# Design review: a nanobody against a bacterial cytoplasmic protein

The target is a cytoplasmic protein from bacteria, possibly a single domain of it. The binding site is mostly helical, with neighbouring loops, and mixes charged side chains with aromatic ones.

Target sequence: MTRPDPNALAQKLARSPFRARFQLGARENAMIDRHGQERIAGHAGDFIRNRLAPAEPYRDGRQTPMRGHPVFIAQHATATCCRGCLASWHGIPAGRALDIEQQRYIRDVLMNWILQQHTPQPAADITADPQRPLF

Starting nanobody: QVQLQESGGGLVQPGGSLRLSCAASGSISDDDNVGWYRQAPGKQREPVAISYFSEYIEYAEPVKGRFTISRDNAQNKVYLQMNSLKPEDTAVYYCWLYVRSRGENSWGQGTQVTVSS

Folding the sequences together gives this model.
Amino acid sequence: MTRPDPNALAQKLARSPFRARFQLGARENAMIDRHGQERIAGHAGDFIRNRLAPAEPYRDGRQTPMRGHPVFIAQHATATCCRGCLASWHGIPAGRALDIEQQRYIRDVLMNWILQQHTPQPAADITADPQRPLF
Amino acid sequence: QVQLQESGGGLVQPGGSLRLSCAASGSISDDDNVGWYRQAPGKQREPVAISYFSEYIEYAEPVKGRFTISRDNAQNKVYLQMNSLKPEDTAVYYCWLYVRSRGENSWGQGTQVTVSS
């Protein structure tokens, strides 16, 4: 199974009611503003390496949170949230640990989605939005 | 490469508490990931508590509300406070550190925790 063309993948994701509904909220956007793109990409790398890359990830299919970090939302939106999703949507077989190139691919998919969805928050919005994380 | 040394394991009665310590031979920064894993006989090593870059902490479901991970970067230490211990918590507990700037994982040698009456 080979990785899909990026345009075909984007169209397929856009037609999925579940995948298409994910959006970055104010807290996730503020986190991107606070850390910057480079650090968020590093966070993505950490989550991929520790939670997704093992041949048999701990609690695969149930481990990726729905909120709390822009990467988690991106994982659900791009179908990179579990090894089954990687196999079905990205042509990356389950049962073997992800190699460095596969991890880089997944990180790039996540960061492309995050950057397209990111809405920078004005400084005044920080003081007007006392929202707390749901978890 | 950073070396890790666990301490604080031992025998404790059900319902008791233990505090595990992990001393690192090098600096721990806020961007680093730290954690505790455990392995019971005949089972796979599993995560218990992980603190990603000092901002995101997760716990395995069986330990939520009972265990607390913390770190003291100034002292290069990581802790696991374990309360309301159960026989099912019996395992060797390993400290883990990922140094983000170097891309390196470090593991301790483990400390035995036994919960038995």

Every structure and binding outcome here comes from computation, not experiment. Nanobody numbering is sequential along the chain, without an antibody scheme. Each round modifies the best design so far and is judged against it, and all changed residues belong to the binder.

## CDR3 and CDR2 against the target's helices

Round 1 tries Y98E in CDR3, where the tyrosine lies against target R49 and hydrogen-bonds to it. All told, the variant is predicted to bind far more weakly, and it is dropped. The model cannot place it reliably. Glutamate could in principle pair with arginine, but probably cannot replace the ring's broad contact.

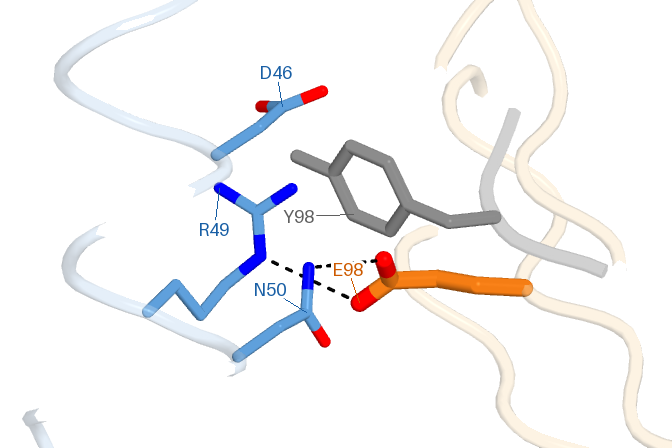
Y98E near target D46, R49 and N50, with the old side chain gray, the new one orange and target residues blue. Throughout, dashed lines are the polar contacts of just the one model drawn; some don't hold up in repeat predictions, and the text doesn't count them.

Round 2 makes F53R in CDR2, replacing a ring that touches target H43, F47 and H69. The calculations indicate that this favors complex formation, so R53 is carried forward. The arginine forms a salt bridge with target D46, which plausibly outweighs sitting near the like-charged target R39. The pose also shifts, and the binder's framework gains contacts with target Y58.

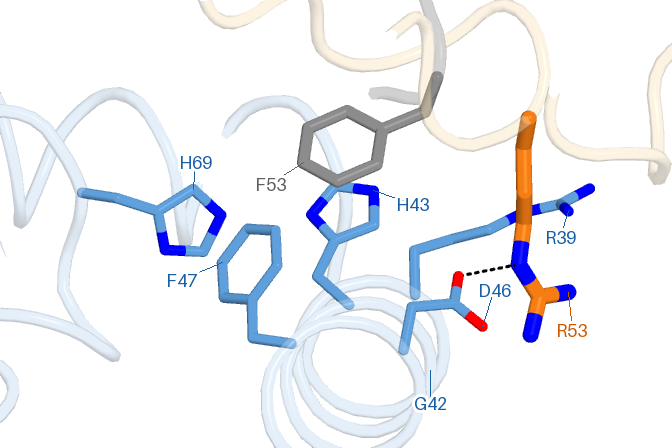
F53R among target R39, H43, D46, F47 and H69.

Round 3 tests Y56E, at a CDR2 tyrosine resting on target M31, F47, H69 and F72. The short version: likely far worse binding, and the tyrosine stays. No dependable pose emerges. This largely nonpolar patch probably offers a carboxylate little in return for the water it would shed.

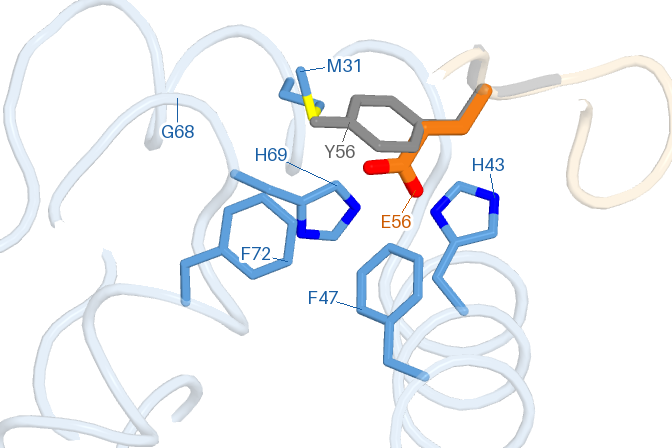
Y56E laid onto the earlier design's pose, near target M31, F47, H69 and F72.

## Polar contacts and the CDR2 rings

Round 4 pairs N33H in CDR1 with E58Q in CDR2. The asparagine hydrogen-bonds to target D46, and the glutamate forms a salt bridge with target R51. The upshot is far weaker predicted binding, and neither change is kept. The complex is too uncertain to read. Both polar links are altered at once, so neither can be singled out.

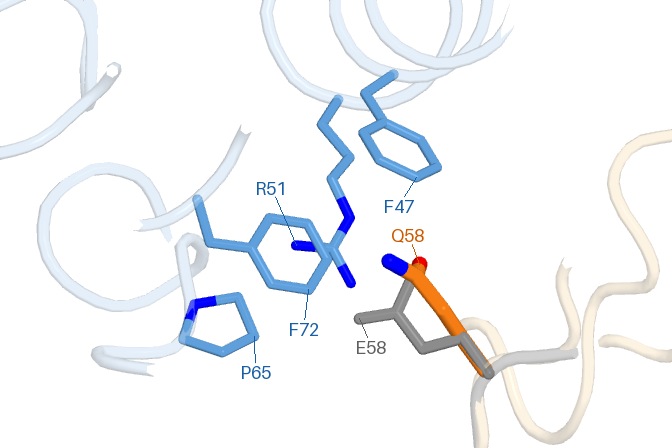
E58Q laid onto the earlier design's pose, near target F47, R51 and F72.

Round 5 combines Y56Q and E58Q, giving up the ring on the target's F47/F72 patch and the charge facing target R51. Altogether, the variant is expected to bind far more weakly and is discarded. Again no trustworthy pose results. Given round 3, losing the ring could be enough, though E58Q may contribute.

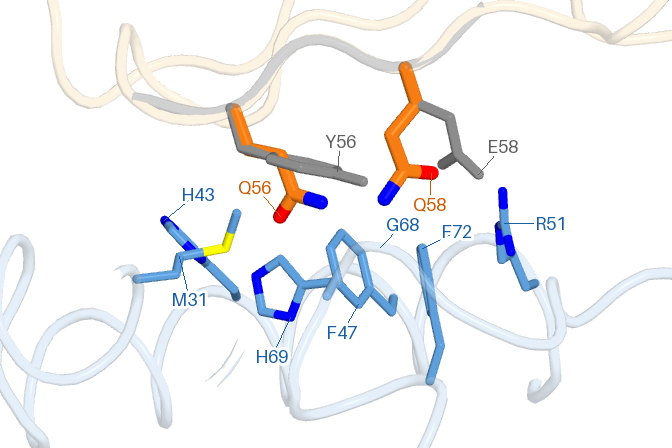
Y56Q and E58Q laid onto the earlier design's pose, near target F47, R51 and F72.

Round 6 makes Y52S and Y56F. In CDR2, Y52 lies against target D46 and F47 and hydrogen-bonds to target N50, while Y56 covers the nonpolar patch. The calculations indicate that the pair disfavors complex formation, so it is set aside. F56 keeps the tyrosine's contacts, but S52 only grazes the target, and binder R53 loses its salt bridge. The smaller serine is the likelier cause, though it is not tested alone.

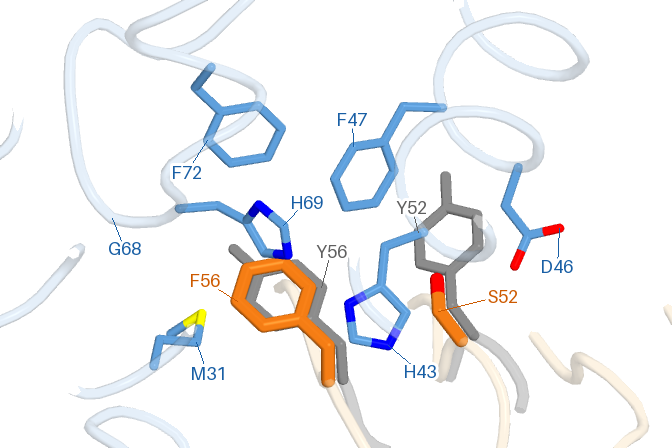
Y52S and Y56F near target M31, D46, F47, H69 and F72.

Round 7 tries Y52R, replacing the same tyrosine at target D46, F47 and N50. In short, binding is likely far worse, and Y52 remains. The variant finds no convincing placement. Although target D46 offers an opposite charge, a flexible arginine probably cannot reproduce the ring's fit.

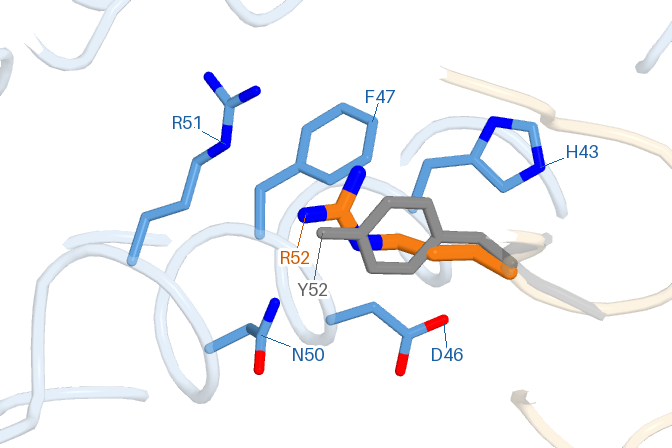
Y52R laid onto the earlier design's pose, near target D46, F47, N50 and R51.

## The R49 edge and the nonpolar patch

Round 8 tests Y98Q, where the tyrosine now simply leans on target R49. Here the prediction is much weaker binding, and the change is rejected. Q98 hydrogen-bonds to target R49 and N50, but binder N33, Y37 and Y52 all lose their hydrogen bonds to the target. Together with round 1, this suggests that the ring supports the surrounding interface better than a slimmer polar side chain can.

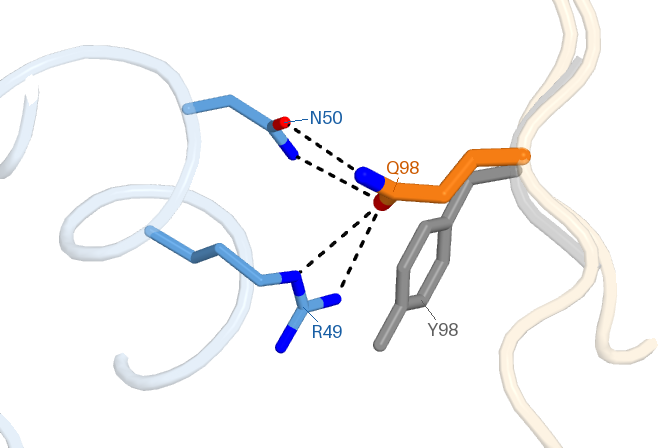
Y98Q beside target R49 and N50.

Round 9 combines E55D and Y56W in CDR2. E55 has a salt bridge with target R39 and a hydrogen bond to target H43, and Y56 sits on the nonpolar patch. All told, the variant is predicted to bind more strongly, and both changes are carried forward. D55 keeps both polar links while settling against target H35 and R39, and W56 extends the ring's coverage to target H43. A snugger fit is the likely reason, but the credit cannot be divided.

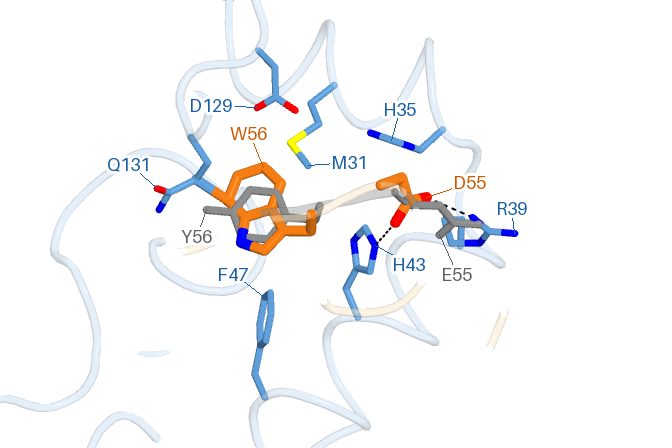
E55D and Y56W near target M31, H35, R39, H43 and F47.

## Along the CDR2 face

Round 10 makes R53G and I57P. R53 touches target R39 and pairs with target D46, while I57 has no lasting contact. The calculations count this pair against complex formation, and it is dropped. G53 loses hold of the target, and P57 just brushes target P130 and R132. The pose shifts toward the target's tail, and binder W56 leaves target F47. Either the missing side chain or the altered backbone flexibility could be responsible.

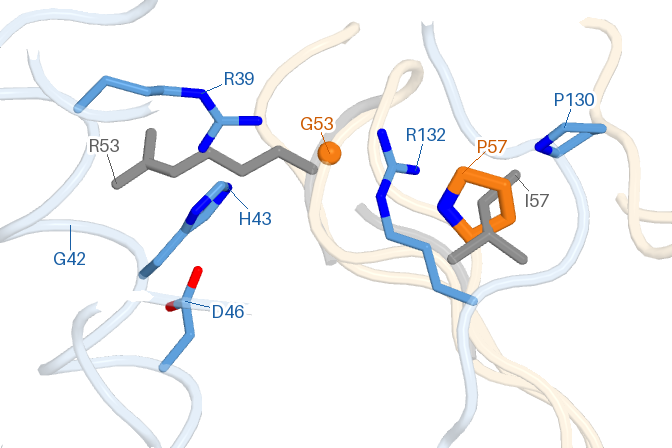
R53G and I57P near target R39, D46, P130 and R132.

Round 11 pairs Y52I with W56H. Y52 contacts target D46, F47 and N50, and W56 spans target M31, H43, F47, H69 and F72. The short version is probably far worse binding, so both rings stay. I52 cannot hydrogen-bond to N50, and H56 reaches only F47 and H69. Reduced coverage at both positions likely explains the result.

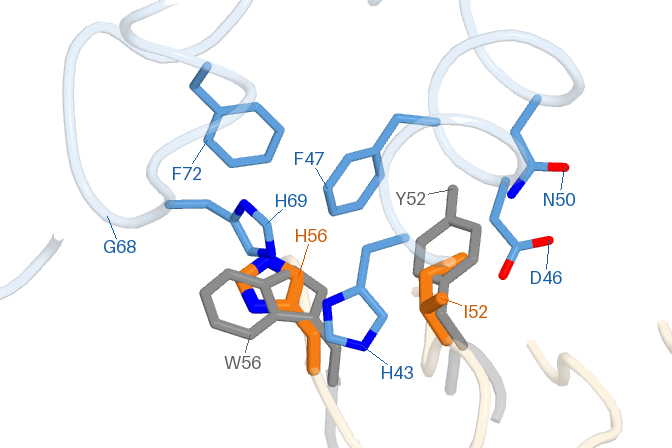
Y52I and W56H near target D46, F47, N50, H69 and F72.

Round 12 tries W56F, on the nonpolar patch, with I57L, at a position that makes no steady contact. The variant comes out with about the same predicted binding, and the best design so far stands. F56 touches the same target residues as tryptophan, and L57 stays disengaged. The patch appears to accept either hydrophobic ring.

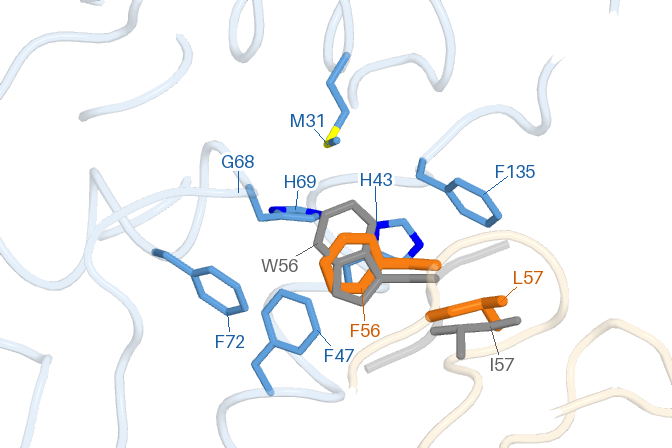
W56F and I57L near target M31, H43, F47, H69 and F72.

## The charged residues around the site

Round 13 combines N33H and D55W. N33 hydrogen-bonds to target D46, and D55 engages target H35, R39 and H43. Overall, the variant is expected to bind far more weakly and is not kept. Its position on the target is unresolved. Two small polar residues become bulkier and a salt-bridging charge disappears, so crowding and lost pairing are both plausible.

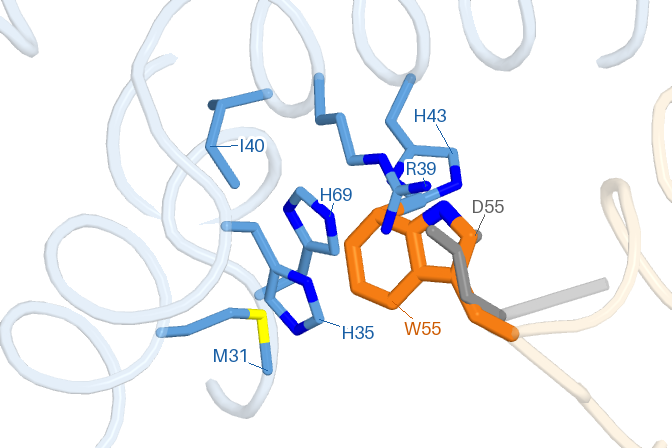
D55W near target H35, R39 and H43.

Round 14 makes E58I and R100N. E58 pairs with target R51, while R100 in CDR3 pairs with target D46 and sits near the like-charged target R49. The calculations indicate that this strongly disfavors complex formation, so both originals remain. No credible pose is found. Removing both salt bridges together may cost too much, but their separate worth is unknown.

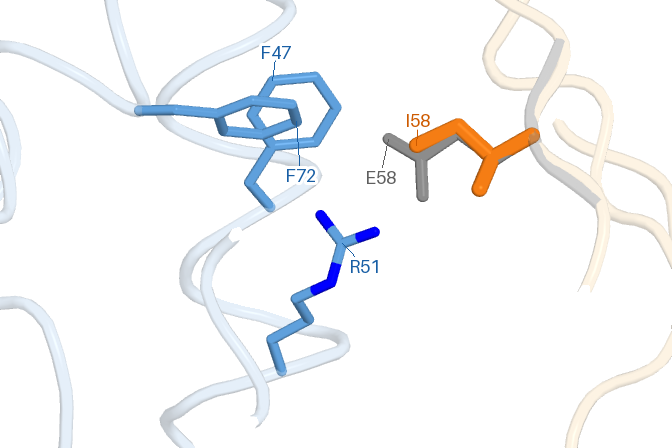
E58I laid onto the earlier design's pose, near target F47, R51 and F72.

Round 15 tests R53Y, where the arginine bridges to target D46 but presses against the positive target R39. In brief, binding is likely better, and Y53 is carried forward. The ring lies along target R39, G42 and H43. Binder D31 regains a salt bridge with R39 and binder D55 hydrogen-bonds to target H35, although binder Y37 loses its bond to target N50. Tyrosine probably relieves repulsion while covering the helix. The starting phenylalanine sat differently, so aromatic character alone does not seem to explain the gain.

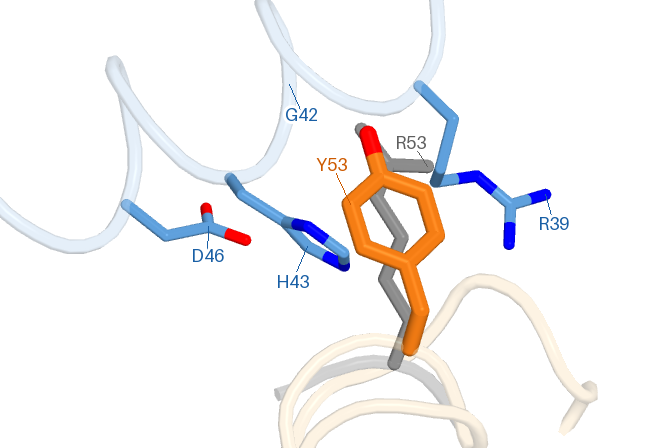
R53Y near target R39, G42, H43 and D46.

## Around R51 and N50

Round 16 pairs W56F with E58F, changing the ring on the nonpolar patch and the salt-bridge partner of target R51. The result is about the same predicted binding, and the pair is not adopted. F56 keeps the patch except for target H43, and F58 rests against R51. A ring against arginine may compensate for the lost charge pair, so that salt bridge looks replaceable.

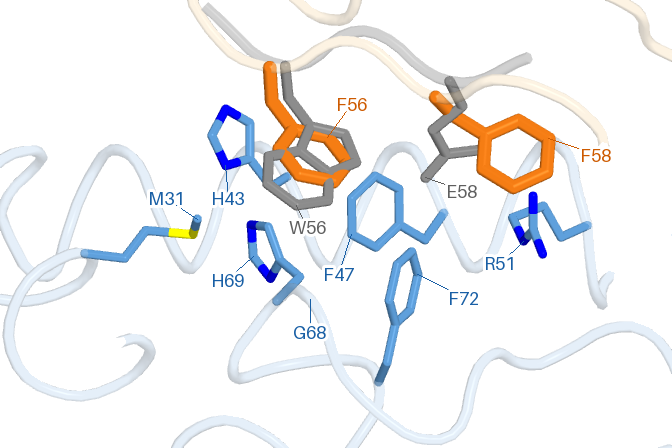
W56F and E58F near target M31, F47, R51, H69 and F72.

Round 17 tries W96L in CDR3, where the tryptophan only skims target N50. All told, the variant is predicted to bind about the same, and W96 stays. L96 makes no lasting contact, which suggests that this position adds little to the interface.

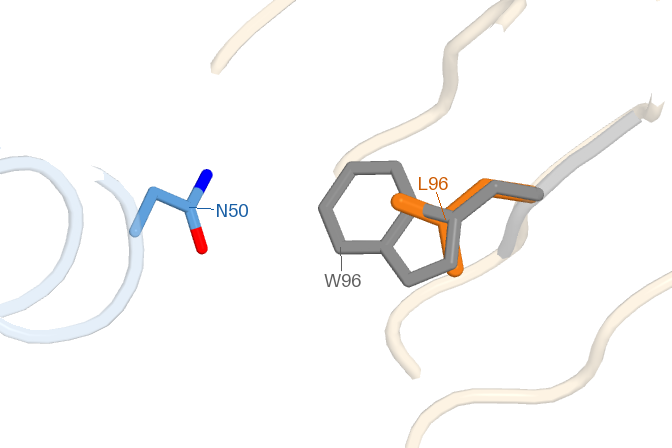
W96L beside target N50.

## What the target favors

The best design overall comes from round 15 and differs from the start by F53Y, E55D and Y56W. Its predicted binding is far better than the start's, and its interface is modelled with confidence.

Final nanobody: QVQLQESGGGLVQPGGSLRLSCAASGSISDDDNVGWYRQAPGKQREPVAISYYSDWIEYAEPVKGRFTISRDNAQNKVYLQMNSLKPEDTAVYYCWLYVRSRGENSWGQGTQVTVSS

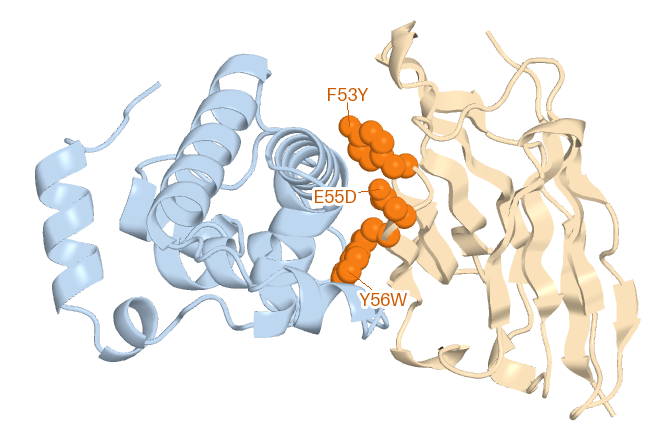
The final complex, with the target pale blue, the binder pale orange and side chains that differ from the start as orange spheres.

The predictions favor an aromatic core in CDR2. Binder position 56 wants a hydrophobic ring over target M31, F47, H69 and F72, with tryptophan and phenylalanine looking comparable. Position 52 favors tyrosine, which touches target F47 and hydrogen-bonds to target N50. Tyrosine is also the best residue tried at 53, along target R39 to H43, and in CDR3 at 98, against target R49.

Polar contacts surround these rings. Binder D31 and D55 pair with target R39, binder N33 and R100 engage target D46, and binder E58 meets target R51, where phenylalanine may also serve. These are sensible to keep, although none is tested alone. Binder framework residues E46 and P47 add contact with target Y58, while binder positions 57 and 96 appear to tolerate leucine.

The predictions argue against trading the rings at 52, 56 or 98 for charged or smaller polar side chains, even when an opposite charge lies nearby. They also disfavor removing several polar links at once, or combining glycine at 53 with proline at 57.